Q: A tyrosine sits on a helix of the target, BolA-like protein, near a strand and the loops around it. A 72-residue minibinder is modelled against that surface.

The target is: MAMELPVLKQMIEEALPGSDVTVEDLVGDNNHLSAKVVSEAFRGKSRVQQHQMVYAALKGKMDGMDGELHALQLQTSVPD

The starting binder is: SREDEKIKEMIELLREQKEPFENNPAKIKEEKPIVKLNVRNIRRILEDPYTKASDELKQELEKENQEVAKFL

What are the comparisons between its mutants based on?

A: Every structure is predicted, and every verdict on binding is computed from the modelled interface, not measured. Each mutant is made from the working design, the best so far, and compared with it.

Q: Take E9K+K52V. Binder E9, on the first helix, hydrogen-bonds to target Q75, while loop residue K52 has no steady partner. I'm curious whether the pair leaves the target bound more firmly in the model.

A: No, less firmly, so the starting binder remains the working design. The mutant has no reliable placement on the target. Reversing the charge at 9 is a plausible cause, but the two edits can't be separated.

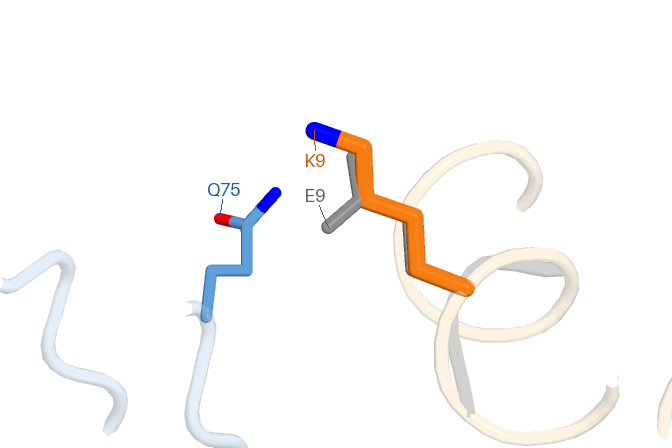
E9K beside target Q75, with the old side chain gray, the new one orange and the target's residues blue. These views use one predicted model apiece and draw its polar contacts as dashes; some don't hold up in repeat predictions, and the text doesn't count them.

Q: Binder I34 rests against target Q52, and binder R40 hydrogen-bonds to the backbone of target M62. Before I order I34S+R40F, is it expected to hurt binding?

A: Yes, predicted binding suffers, and the new contacts are uncertain. Serine offers less packing surface and a phenylalanine side chain can't donate that hydrogen bond, so either edit could loosen the second helix's hold.

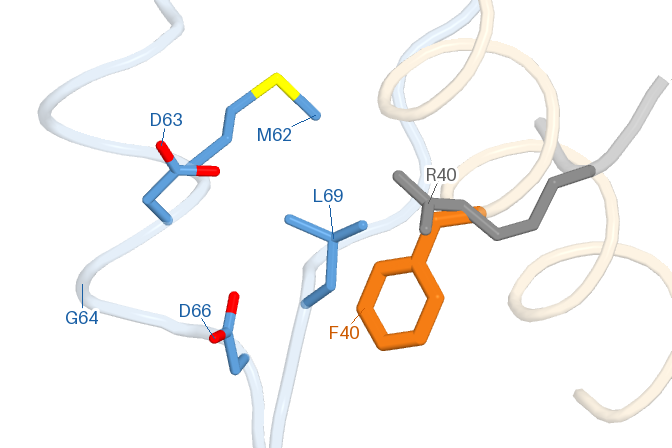
R40F with target M62, D63 and L69.

Q: Binder L13 lies against target R47 and H51. Any binding benefit from L13R?

A: None. It's a predicted liability. No dependable complex emerges, but a long, positively charged side chain would probably be unwelcome beside the target's own arginine.

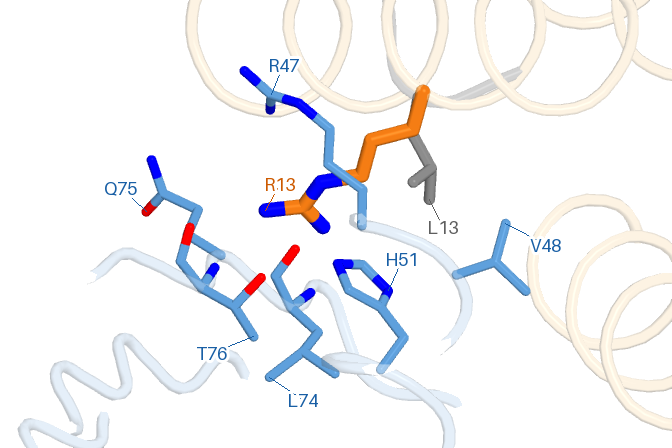
L13R with target R47, V48 and H51.

Q: And with tryptophan replacing that same leucine, is binding better after L13W, or not?

A: It's predicted to be worse, again without a trustworthy arrangement. Tryptophan is uncharged, so bulk may be the problem it shares with arginine.

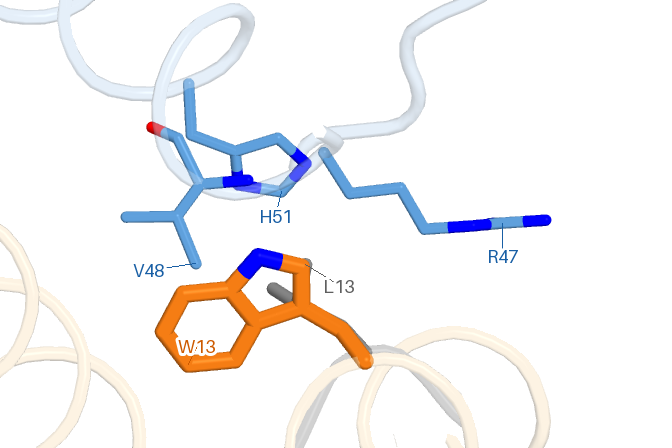
L13W beside target R47, V48 and H51.

Q: Binder E16 forms a salt bridge with target R47, and binder E9 has its bond to target Q75. How does binding shift, if at all, with E9D+E16A?

A: It shifts downward in the prediction, leaving the contacts unclear. Aspartate keeps the charge with less reach, and alanine can't form a salt bridge. Either or both could be responsible.

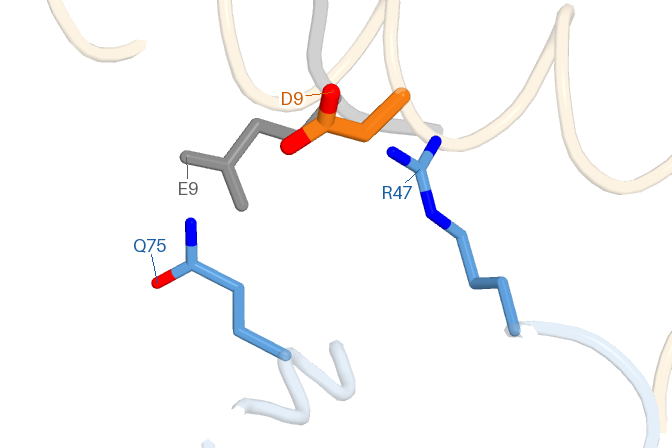
E9D with target R47 and Q75.

Q: Binder Q17 touches target V48. What's the likely effect of Q17V?

A: Likely no real change, so the edit isn't kept. Valine still meets target V48, and binder N38 picks up a contact with that helix tyrosine, target Y55. Either side chain seems to supply adequate packing at 17.

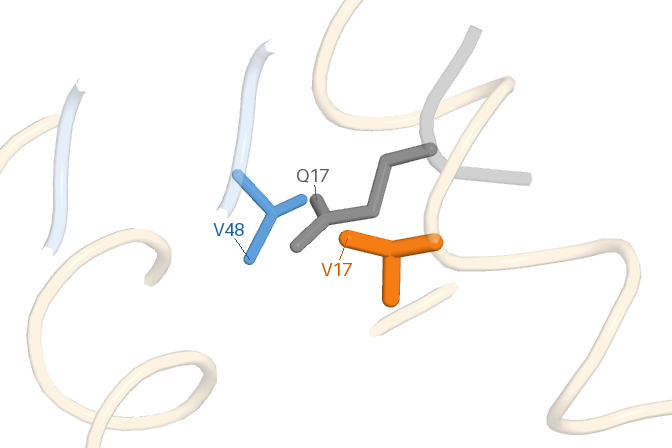
Q17V next to target V48.

Q: Binder R44 lies along target H70 and hydrogen-bonds to its backbone, while binder T51 only grazes target Q73. Does R44K+T51H leave the target held more firmly in the model?

A: No, less firmly, and where the mutant sits is uncertain. Lysine keeps the charge but lacks arginine's flat group of hydrogen-bond donors. That may matter, though the new histidine could also contribute.

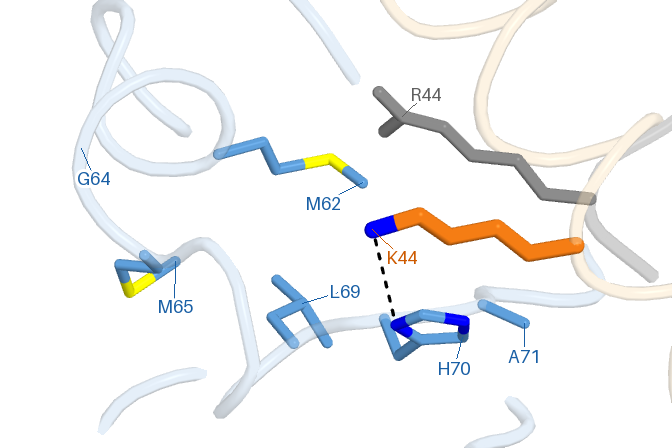
R44K with target L69, H70 and A71.

Q: Binder I34 and I45 contact target Q52 and Q73, respectively. Before I34E+I45V goes on the order sheet, does it hurt predicted binding?

A: Yes, it does. There is no convincing complex to inspect, but one edit puts a charge at a packing position and the other shortens a side chain, so lost nonpolar contact is a reasonable guess.

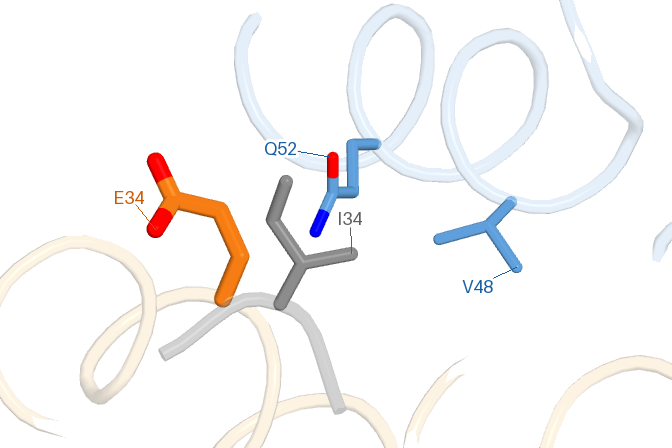
I34E with target V48 and Q52.

Q: Back to the salt bridge between binder E16 and target R47. Any binding benefit from E16Q alone?

A: None, it's a liability in the model, and the binder's position becomes doubtful. Glutamine is close to glutamate in size but neutral, which suggests that the charge matters in this working design.

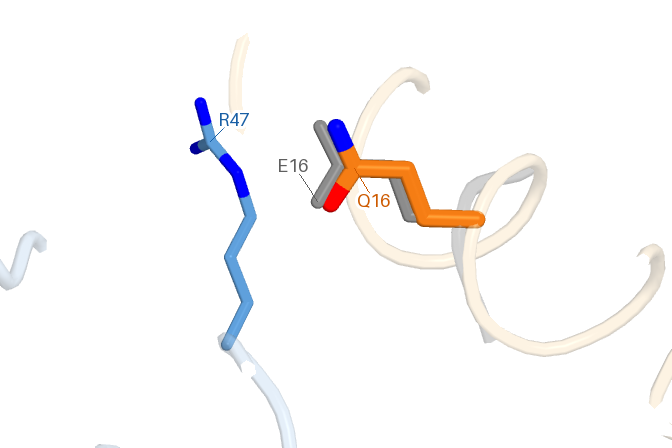
E16Q beside target R47.

Q: Binder M10 leans on Q73 in the target's strand. Is binding better after M10H, or not?

A: Better, yes, by prediction, and this becomes the working design. Binder H10 sits against target L74 and hydrogen-bonds to its backbone. Binder E9 also gains contact with target H51, while binder K6 loses its salt bridge to target E24. Histidine probably helps by satisfying a polar backbone group that methionine serves poorly.

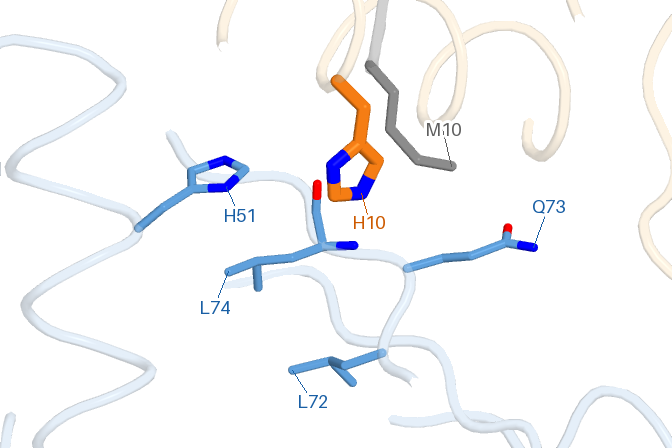
M10H with target H51, Q73 and L74.

Q: With M10H carried forward, binder R44 still bonds to the backbone of target H70. Could you tell me how binding shifts with R44W?

A: It shifts sharply downward in the model, with no credible placement. A rigid, bulky ring probably can't reproduce arginine's flexible reach to that loop's backbone.

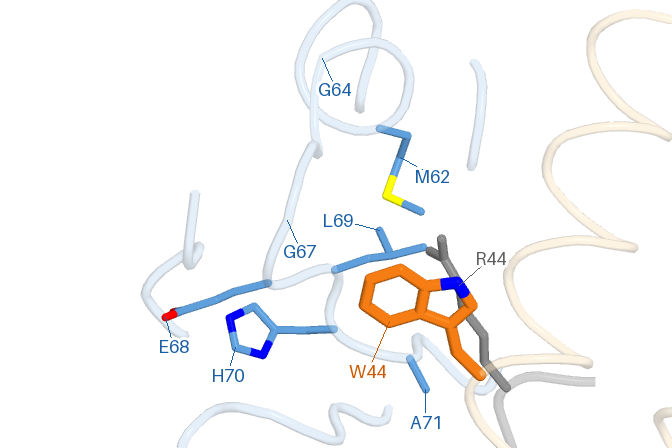
R44W with target M62, L69 and H70.

Q: Binder H10 now has that bond to target L74. What's the likely effect of H10Y?

A: A large predicted loss in binding. The new contacts can't be read reliably, but tyrosine is longer and carries its polar group farther out. The site seems to suit histidine's size and geometry more than aromatic rings in general.

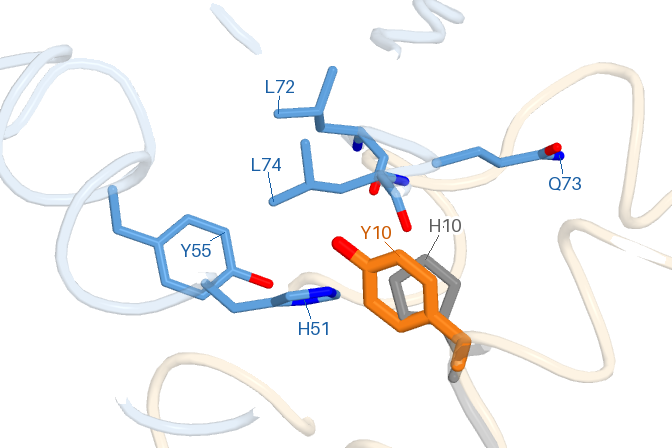
H10Y with target H51, Y55 and L74.

Q: Binder Y50, in a loop, covers target V27. I'm curious whether Y50W gives a firmer modelled grip.

A: No, just as firm, so tyrosine stays. Tryptophan covers the same valine, and its extra surface apparently adds little.

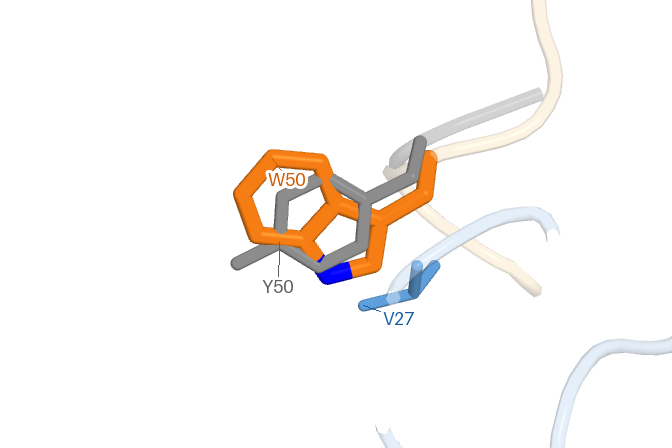
Y50W beside target V27.

Q: Binder N41 hydrogen-bonds to target Y55 and the backbone of target L72, and touches target M62. Before I order N41H, does it hurt?

A: Yes, computed binding suffers, and the binder finds no well-defined position. Asparagine's small amide can donate and accept hydrogen bonds at once, and a larger ring may not fit between the same partners.

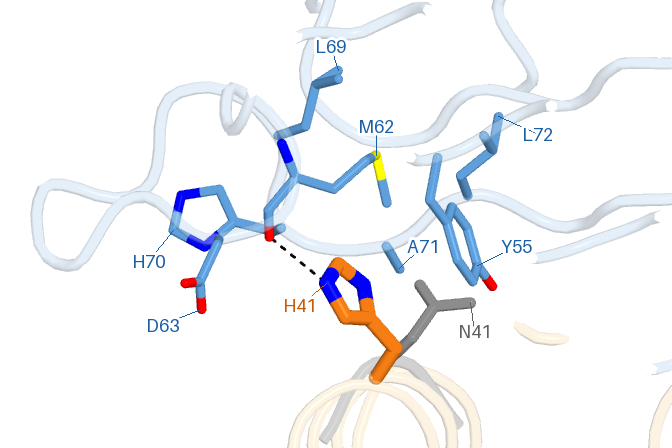
N41H with target Y55, M62 and L72.

Q: Binder K6 hydrogen-bonds to target S34 and lies across target Q73 and Q75. Binder L13 now meets target R47, V48 and H51. Any binding benefit from K6I+L13V?

A: Yes, a large predicted benefit, and both edits join the working design. Binder I6 gives up target S34 but still rests on the two glutamines, and binder V13 keeps leucine's partners. Binder N38 gains contact with target Y55, while binder E16 loses its salt bridge to target R47, so that bridge appears dispensable here. Compact, branched side chains may let the helix seat more snugly, but neither edit can take the credit alone.

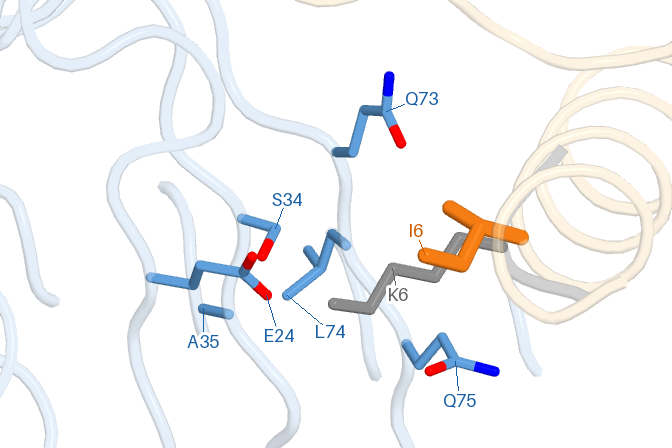
K6I with target S34, Q73 and Q75.

Q: Binder N41 still links target Y55 to the backbone of target L72. Is binding better after N41V, or not?

A: It's worse in the prediction. Valine touches both residues but hydrogen-bonds to neither. Binder R40 loses its bond to target M62 and its contact with target D63, binder R44 switches its backbone bond from target H70 to L69, and binder Q17 gains contact with target V48. As with histidine, losing the amide's particular bonding geometry is the likely cost.

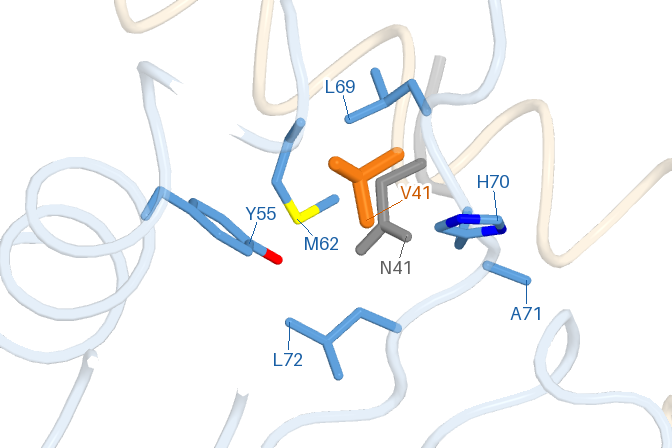
N41V with target Y55, M62, H70 and L72.

Q: Binder P20, in the first helix, makes no consistent contact with the target. How does binding shift, if at all, with P20I?

A: It shifts upward in the model, and the edit is kept. Binder I20 reaches target V48, and binder Q17 and E31 both gain hydrogen bonds to target Q52. The added nonpolar contact probably helps, and removing proline may also let the helix settle differently.

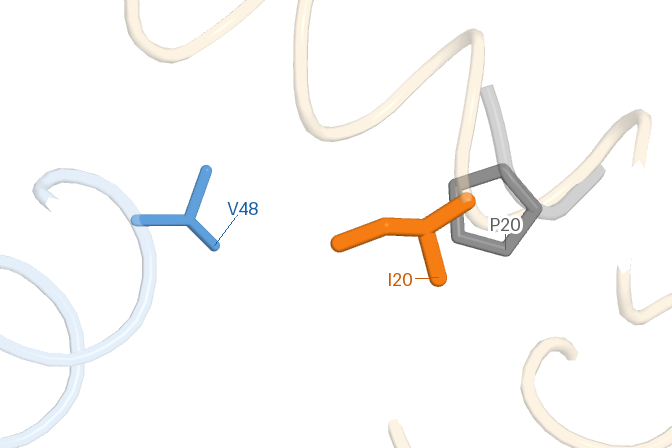
P20I next to target V48.

Q: Binder E16 now hydrogen-bonds to target S46 and touches target V48, while binder I45 still meets target Q73. What's the likely effect of E16I+I45F?

A: Likely a large loss in computed binding, so neither edit is kept. The modelled complex is too uncertain to show why. Isoleucine can't make the side-chain hydrogen bond, and phenylalanine may crowd the target's strand, but their shares are unknown.

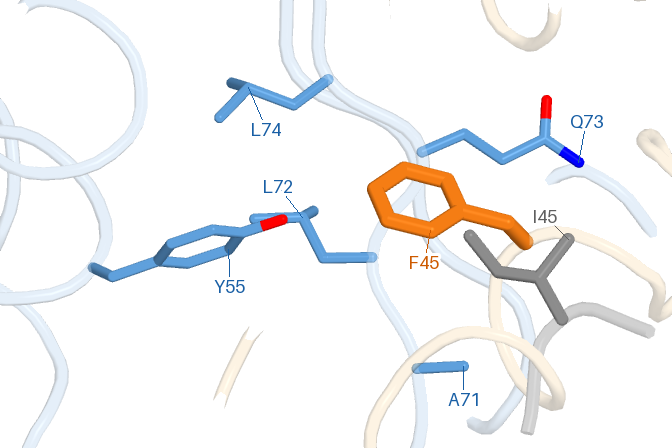
I45F with target Y55, L72 and Q73.

Q: Which design comes out best overall?

A: The one carrying K6I+M10H+L13V+P20I. It is predicted to bind far better than the start, and its interface is modelled with confidence.

Its sequence is: SREDEIIKEHIEVLREQKEIFENNPAKIKEEKPIVKLNVRNIRRILEDPYTKASDELKQELEKENQEVAKFL

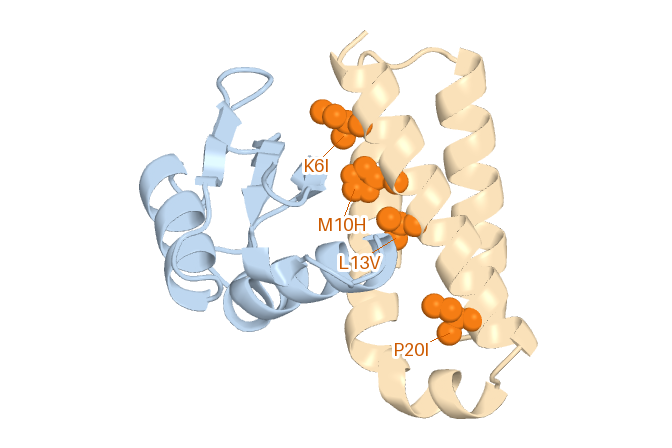
The whole final complex, with the target pale blue, the binder pale orange and the side chains that differ from the start as orange spheres.

Q: So what does this target want from a binder?

A: On the binder's first helix, the predictions favor compact nonpolar side chains: I6 over target Q73 and Q75 together with V13 against target R47, V48 and H51, plus I20 on target V48. They also favor histidine at 10, bonded to the backbone of target L74. Glutamates look worth keeping at 9, which ends up paired with target R47, and at 16, bonded to target S46.

On the second helix, they favor asparagine at 41, bridging target Y55 and the L72 backbone, and arginine at 44, reaching the backbone of target H70. Binder I34, R40 and I45 add packing and polar contacts, though the evidence for each comes only from paired edits. There is some latitude at binder 50, where tyrosine and tryptophan fare alike, and at 17, at least in the starting design.

The predictions argue against large side chains at binder 13, tyrosine at 10, tryptophan at 44, and histidine or valine at 41. Overall, they favor close nonpolar packing around polar side chains of just the length and shape to reach the target's backbone.